The target was the bacterial transcriptional regulator MraZ.

Target sequence: MLFVGTHEHSLDEKGRVVLPAKFRSRFSAEAFISPAANCIAIYTPEAFAEMVSRLQVQVQDGSVEPKVLRRLAASSDEQRIDSQGRLSIPQRLRDFASLENEALLCGAITHIEIWNPDDWEGMAEDLDRSLADTFWQGGGI

Starting minibinder sequence: MKSDEDEYEEVLEEAAEVLAELMSKPGIDADILDEFSLYFIYFQYKLERGDPDEEILEKFKEALRQMEESLEENQ

Modelled complex:
């Protein structure tokens, strides 16, 4: 089963978010939380290991610098999902993604992404412009 | 009254399968994956808000086809 769908949620005063039931069902006890480009990514332990393995291949073939992998490892956090289905997001990661009270939880196939809603709206406007400019054709690629 | 919604859901399911396949391959360019993943999330978001239109759907289908072709050329 893949992570799909979007859900508007809130963080509580301690920075915890309730995982939607469909997302929650893919987890047992623990999740990994990592910074991504402009959001927070949440992985099952298996998905995190797979993502790290792909990154290691990219480091070995030279397409990614080794420092990227070290920074990912140092920036990621392992958290337990509590009995109410809540996941605690460390303050540092909340600051990184500009998360305050509201959050948009997005299924991204292998993982979940948590976005600041205002940042997402800005990204959505950029994506609208990219589609209009035929961004994917690449011209000569 | 659900034919349009059914088509959009079928496209989302196909895109999710293509993305899952792309993410399972070790040699795929991470920037390409990130871009297509953003379009996938964006299309989901628009559909759930009742906002997708036929132009957005067609552009997303074209992006999906290009991604499938890129897979075949680059391994």
């Amino acid at each position: 089963m893949l992570f799909v769908g979007t859900h508007e949620h809130s963080l509580d005063e301690k920075g915890r978010v309730v995982l939607p039931a469909k997302f929650r069902s893919r987890f047992s006890a623990e999740a990994f939380i990592s910074p991504a480009a402009n959001c927070i990514a949440i992985y099952t332990p298996e998905a995190f290991a797979e993502m790290v393995s792909r990154l290691q291949v990219q480091v070995q073939d030279g397409s990614v610098e080794p420092k990227v992998l070290r920074r990912l490892a140092a920036s990621s956090d392992e958290q337990r999902i509590d009995s109410q289905g809540r996941l605690s997001i460390p303050q540092r990661l909340r600051d990184f993604a500009s998360l305050e009270n509201e959050a948009l939880l997005c299924g991204a196939i292998t993982h979940i992404e948590i976005w600041n809603p205002d940042d997402w709206e800005g990204m959505a406007e950029d994506l609208d412009r990219s589609l209009a400019d035929t961004f994917w054709q690449g011209g000569g690629i | 009254m659900k034919s349009d919604e059914d088509e959009y859901e079928e496209v989302l399911e196909e895109a999710a399968e293509v993305l899952a396949e792309l993410m399972s391959k070790p040699g795929i360019d991470a920037d390409i994956l990130d871009e297509f993943s953003l379009y996938f999330i964006y299309f989901q978001y628009k559909l759930e808000r009742g906002d997708p239109d036929e132009e957005i759907l067609e552009k997303f289908k074209e992006a999906l086809r290009q991604m499938e072709e890129s897979l075949e050329e680059n391994q």

All structures and effects on binding described here were computed, and none was measured experimentally.

Trial 1 changed the binder's loop residue Ile28 to Leu and, in helix 2, Leu38 to Asn and Glu48 to Phe. Predicted binding was essentially unchanged, and the starting design remained the incumbent. Asn38 kept target Leu127 but lost Trp115 and Met123. Phe48 gave up hydrogen bonds to target Thr6 and instead packed against Thr6, Glu8 and Leu104, which may have offset the losses. Leu28 made no lasting contact.

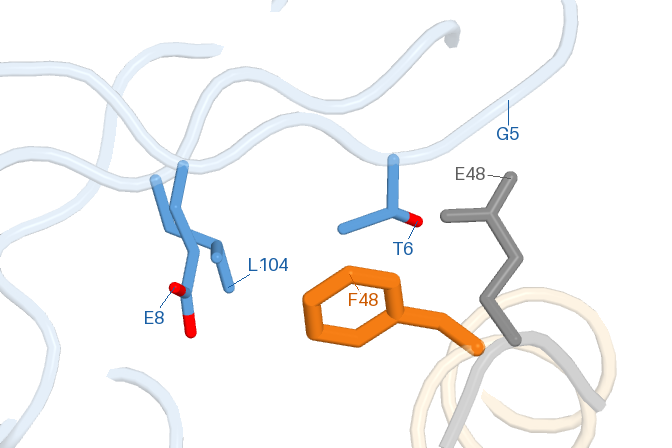
Glu48 to Phe near target Gly5, Thr6, Glu8 and Leu104, with the old side chain gray, the new one orange and target residues blue. Here and below, any dashes link polar atoms that lie close in one sampled model; the text goes by what most predictions agree on, which may be fewer bonds.

Trial 2 combined Ala20 to Pro in helix 1, Ile28 to Leu, and Phe36 to Met in helix 2. Predicted affinity was lower. The complex could not be modelled reliably, so the new contacts were unknown. Ala20 had grazed target Leu2 and Ile109, and Phe36 had rested on target Trp136. Proline may have distorted the helix, although its effect was not isolated.

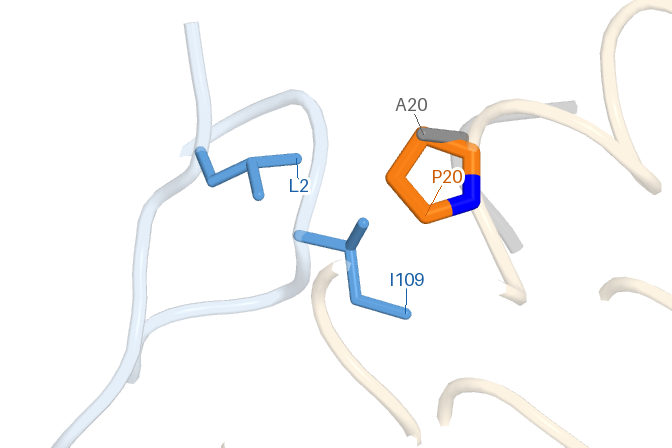
Ala20 to Pro, with target Leu2 and Ile109.

With Ala16 to Leu in helix 1, and Ile32 to Met and Tyr39 to Ala in helix 2, trial 3 was expected to be a weaker binder. Its placement on the target was also uncertain. Tyr39 had covered target Leu127, Leu131 and Phe135, a hydrophobic patch that alanine was probably too small to fill. The other two positions had made only marginal contacts.

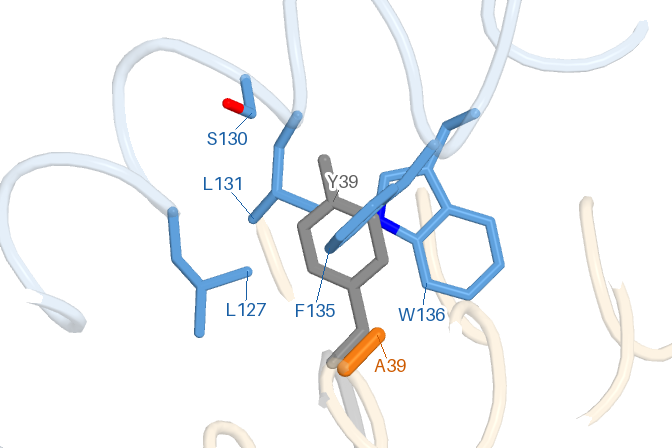
Tyr39 to Ala, with target Leu127, Leu131, Phe135 and Trp136.

Trial 4 introduced Ala16 to Ile, Pro26 to Ile in the loop and Tyr45 to Leu in helix 2. It was predicted to bind worse, again without a dependable model of the complex. Tyr45 had packed against target Leu104 and Trp120, while Pro26 had no stable contact. Ala16 lay near target Leu2, Val4 and Ile109, where both larger replacements may have caused crowding.

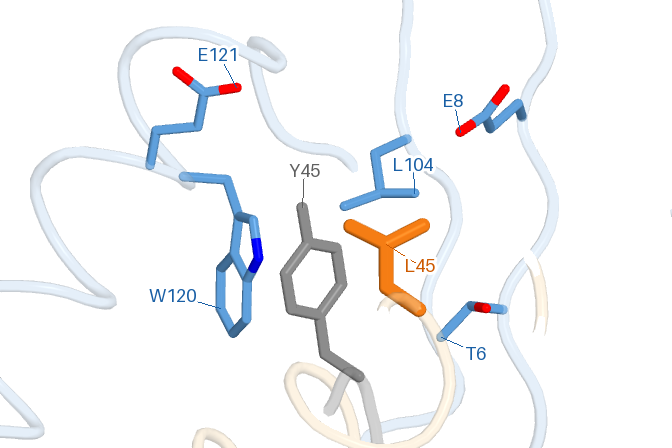
Tyr45 to Leu, with target Thr6, Glu8, Leu104, Trp120 and Glu121.

In trial 5, the loop mutation Lys25 to Arg accompanied Tyr39 to Ile and Tyr45 to Leu. Predicted affinity stayed about the same. Ile39 retained target Leu131, Leu45 retained target Trp120, and Arg25 only brushed target Arg54. Sizeable aliphatic residues thus seemed adequate in place of both tyrosines, suggesting that Leu45 alone did not account for trial 4.

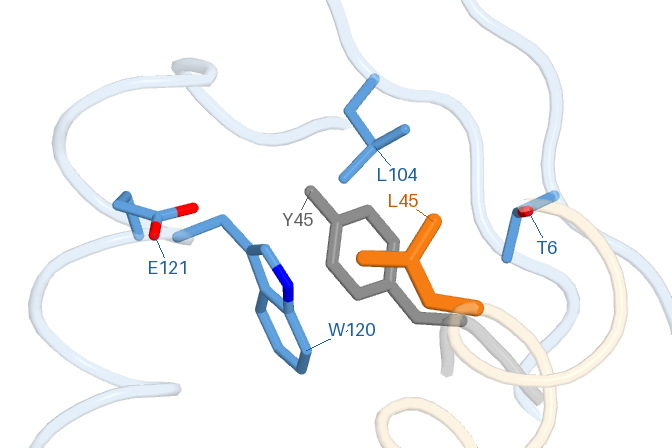
Tyr45 to Leu, with target Thr6, Leu104, Trp120 and Glu121.

Trial 6 tested Lys25 to Arg alone and left predicted binding effectively unchanged. The mutation preserved the positive charge and added only a glancing contact with target Arg54, while binder Leu38 lost target Trp115. The starting design was still the incumbent.

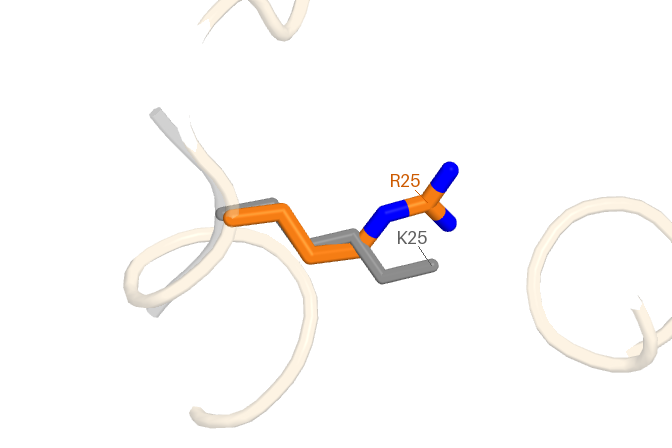
Lys25 to Arg, with no target residue near enough to be drawn.

Trial 7 made the mutations Met23 to Tyr in helix 1, Asp29 to Pro in the loop and Glu55 to Lys in helix 3. Predicted binding was improved, and this design became the incumbent. Like methionine, Tyr23 packed against target Ile109 and Thr110, but its backbone also hydrogen-bonded to target Arg54, as did that of binder Lys25. Pro29 and Lys55 made no stable target contacts. A better-positioned loop may have explained the gain, but no single mutation could be credited.

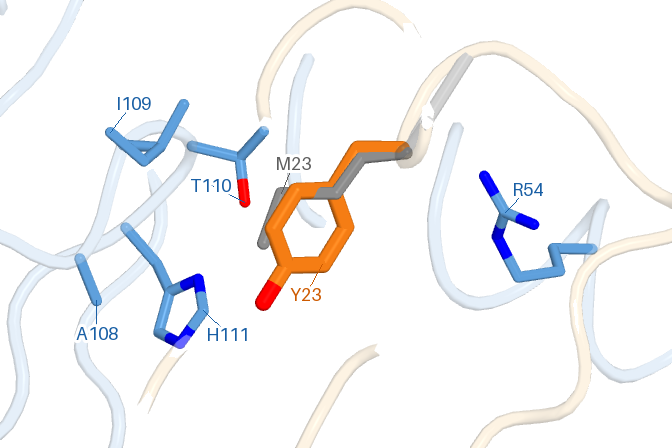
Met23 to Tyr, with target Arg54, Ile109, Thr110 and His111.

Trial 8 changed Tyr23 to Phe and, in helix 2, Lys46 to Ser and Glu48 to Trp. Predicted binding was weaker. Phe23 reproduced the tyrosine's contacts, and Trp48 packed much as Phe48 had, while keeping a hydrogen bond to the target's Thr6 backbone. However, Ser46 lost the salt bridge to target Asp128, and binder Tyr42 lost its hydrogen bond to the same residue. Leaving that carboxylate without these partners was a plausible cause.

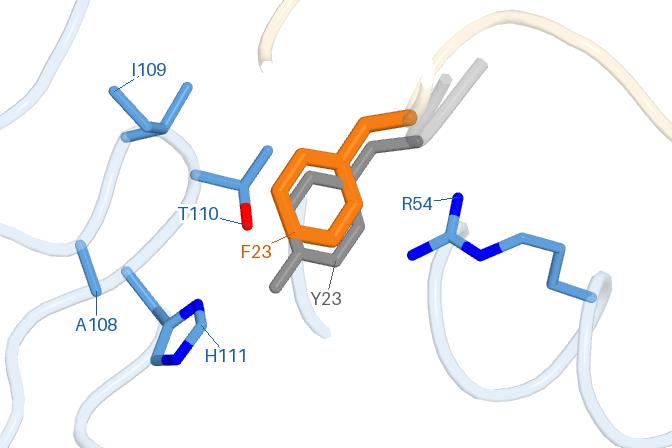
Tyr23 to Phe, with target Arg54, Ile109, Thr110 and His111.

For trial 9, Leu19 to Val and Ser24 to Gln in helix 1 were joined by Phe40 to Leu in helix 2. Predicted affinity was much lower, and no reliable binding arrangement emerged. Leu19 and Phe40 had both packed against target Ile109, with Phe40 also reaching Val4, whereas Ser24 had only skimmed target Arg54. Shrinking two neighbors of Ile109 together may have left this hydrophobic site underfilled.

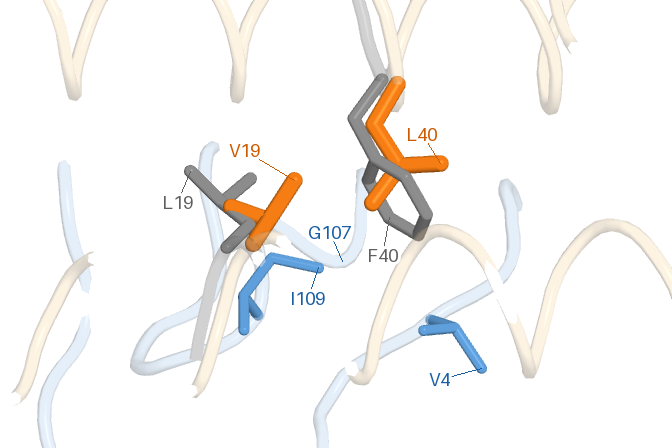
Phe40 to Leu and Leu19 to Val, with target Val4, Gly107 and Ile109.

The sole mutation in trial 10 was Ala30 to Val, at the start of helix 2. The design was predicted to bind better and replaced the incumbent. Alanine had made no stable contact, whereas valine packed against target Arg54 and Leu55. Its extra methyl groups probably supplied useful nonpolar contact with this target helix.

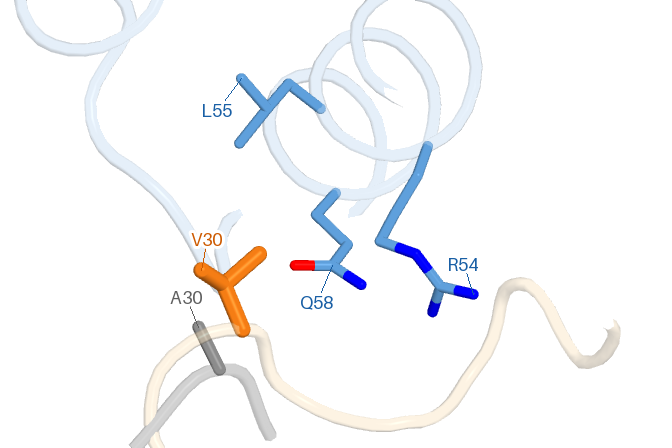
Ala30 to Val, with target Arg54, Leu55 and Gln58.

Trial 11 combined Leu12 to Phe in helix 1, Ile28 to Val, and Lys59 to Gly in helix 3. Predicted affinity was higher, and all three mutations were carried into the new incumbent. Phe12 reached target Val4, which leucine had not stably contacted, and Val28 preserved backbone hydrogen bonds to target Arg54 and Gln58. Gly59 gave up lysine's packing against target Leu131 and Thr134, but binder Tyr39 gained Leu131 and binder Lys55 gained target Trp136. The added packing may have outweighed the loss, although the contributions were not separated.

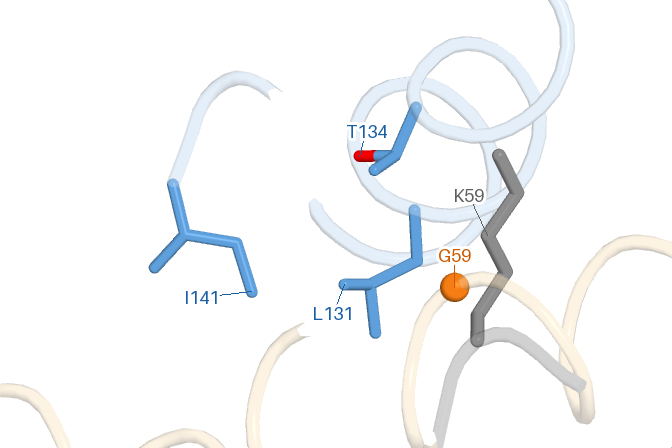
Lys59 to Gly, with target Leu131, Thr134 and Ile141.

Trial 12 changed binder Glu58 to Gln in helix 3. Predicted binding showed no clear change, and the incumbent was kept. Both side chains packed against target Phe135, suggesting that this contact did not depend on charge.

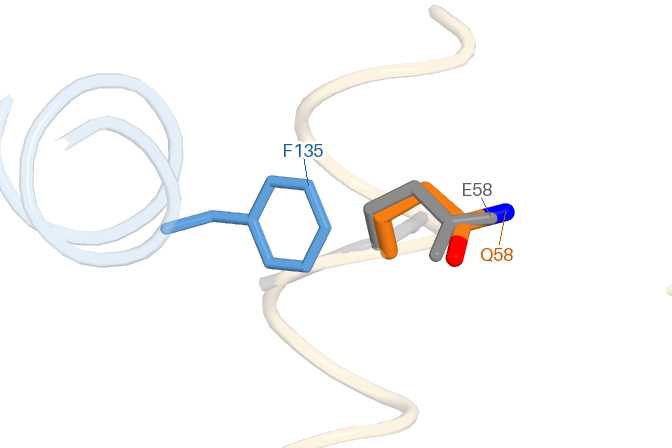
Binder Glu58 to Gln, with target Phe135.

Trial 13 brought together Gly27 to Ala in the loop, Leu38 to Phe and Tyr39 to Gly. Predicted binding was greatly reduced. Phe38 kept target Trp115, Trp120 and Met123 but lost Leu127, and Gly39 lost target Leu127, Leu131 and Ile141. Glycine probably uncovered this hydrophobic surface and may also have destabilized helix 2. Around the loop, the backbone bond of binder Pro26 moved from target Arg54 to Gln58, and that of binder Val30 to Gln58 disappeared.

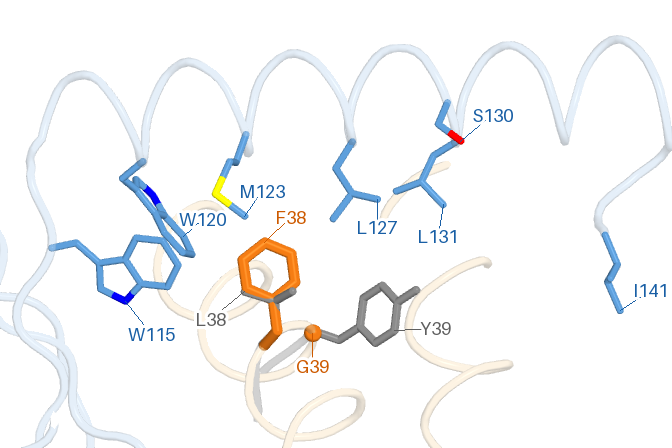
Leu38 to Phe and Tyr39 to Gly, with target Trp115, Trp120, Met123, Leu127, Leu131 and Ile141.

Trial 14 carried Glu35 to Val and Gln44 to Val in helix 2, with Ile56 to Arg in helix 3. It was expected to be a weaker binder. Gln44 had hydrogen-bonded to the target backbone at Gly5 and Gly107, which valine's side chain could not do. That loss may have outweighed the salt bridge that Arg56 formed with target Asp128 in place of simple packing. Position 35 lost only a faint contact with target Ile141.

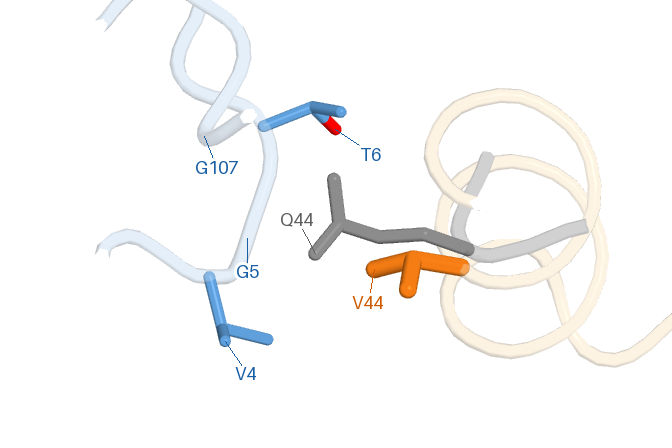
Gln44 to Val, with target Val4, Gly5, Thr6 and Gly107.

In trial 15, Tyr42 to Lys in helix 2 was combined with Lys55 to Glu and Gly59 to Asp. Predicted binding was far weaker. Lys42 still packed against target Trp120, Ala124 and Leu127, but lost Leu131 and the hydrogen bond to Asp128. A flexible, charged chain was probably a poor substitute for a ring on this largely nonpolar surface. Glu55 also lost target Trp136, while Asp59 touched target Ser130.

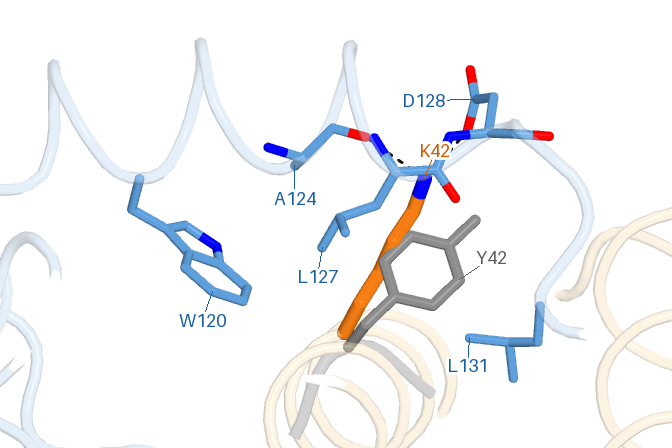
Tyr42 to Lys, with target Trp120, Ala124, Leu127, Asp128 and Leu131.

Trial 16 introduced Gly27 to Glu, Gln44 to Met and, in helix 3, Glu69 to Lys. The design was predicted to bind much worse. Met44 packed against target Val4 but made neither of glutamine's hydrogen bonds, and position 69 remained out of contact. As in trial 13, the backbone bonds from binder Pro26 to target Arg54 and from binder Val30 to target Gln58 were lost, suggesting that Gly27 helped set the loop's shape.

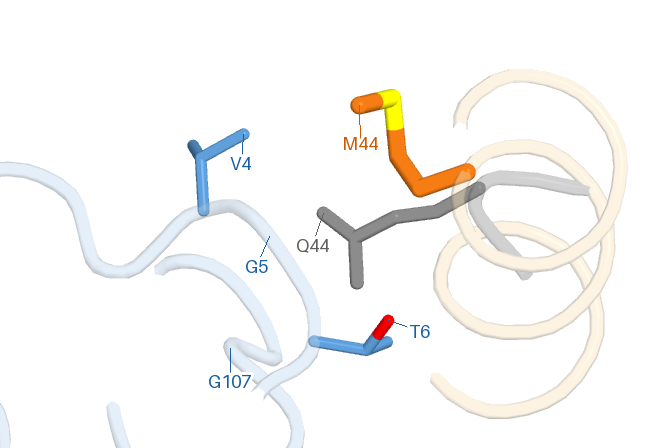
Gln44 to Met, with target Val4, Gly5, Thr6 and Gly107.

Trial 17 changed Ile41 to Asn in helix 2, and Ile56 to Tyr and Glu62 to Trp in helix 3. Predicted affinity fell sharply. Ile41 had nestled among target Cys106, Ala108, Glu113 and Trp120; asparagine kept only Trp120 and added a hydrogen bond to the target's Gly107 backbone. Tyr56 retained little contact with target Asp128. Losing the central packing probably cost more than Trp62 gained against target Leu131 and Phe135.

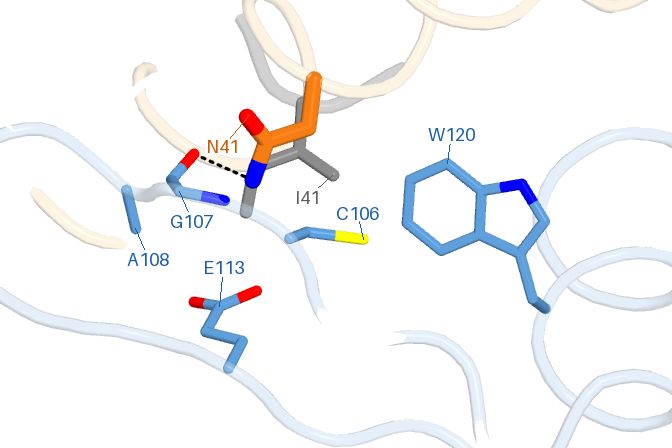
Ile41 to Asn, with target Cys106, Gly107, Ala108, Glu113 and Trp120.

Trial 18 combined Gln44 to Glu, Glu48 to Lys and, in helix 3, Gln66 to Glu. Predicted binding was reduced. Glu44 hydrogen-bonded to target Thr6 instead of the Gly5 and Gly107 backbone, possibly because it lacked glutamine's amide donor. Lys48 kept only the bond to the target's Thr6 backbone, and Glu66 lost target Ile141.

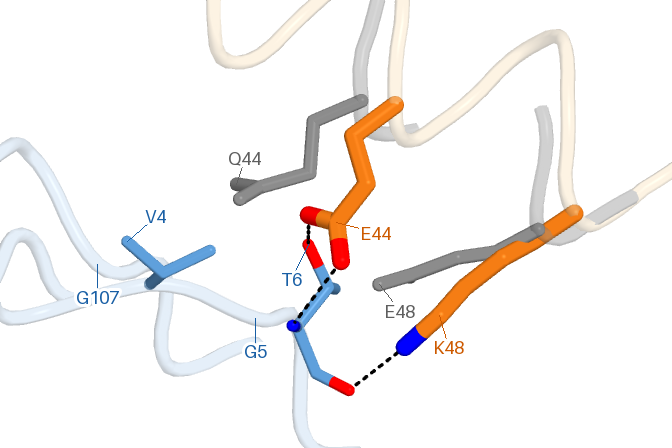
Gln44 to Glu and Glu48 to Lys, with target Val4, Gly5, Thr6 and Gly107.

The best design overall was the incumbent from trial 11, which carried Leu12 to Phe, Met23 to Tyr, Ile28 to Val, Asp29 to Pro, Ala30 to Val, Glu55 to Lys and Lys59 to Gly. Its interface was modelled with confidence, and it was expected to be a far stronger binder than the starting design.

Final sequence: MKSDEDEYEEVFEEAAEVLAELYSKPGVPVDILDEFSLYFIYFQYKLERGDPDEKILEGFKEALRQMEESLEENQ

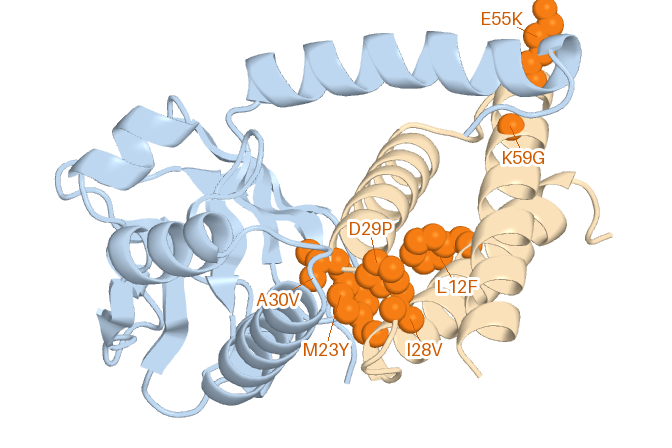
The whole final complex, with the target pale blue, the binder pale orange and side chains that differ from the start shown as orange spheres.

Taken together, the predictions favored a largely hydrophobic face on binder helix 2, with Ile41 against target Cys106, Ala108 and Trp120, Tyr42 along the target helix bearing Leu127, and a substantial nonpolar residue at position 39 covering target Leu131. They also favored bulky side chains at binder positions 12, 19, 23 and 40 around target Val4 and Ile109. The preferred polar contacts ran from binder Gln44 to the target's Gly5 and Gly107 backbone, and from binder Tyr42 and Lys46 to target Asp128. Target Arg54 and Gln58 were best met by backbone hydrogen bonds from the loop containing Gly27, supported by Val30 packing against target Arg54 and Leu55, the only gain traced to a single mutation. Binder positions 25, 38, 45, 48 and 58 each accepted at least one substitution. The predictions disfavored designs with proline at position 20, larger residues at 16, very small residues at 39, shortened side chains at 19 and 40, Asn at 41, Lys at 42, or replacements for Gly27 or Gln44, although each of these was tested only alongside other mutations.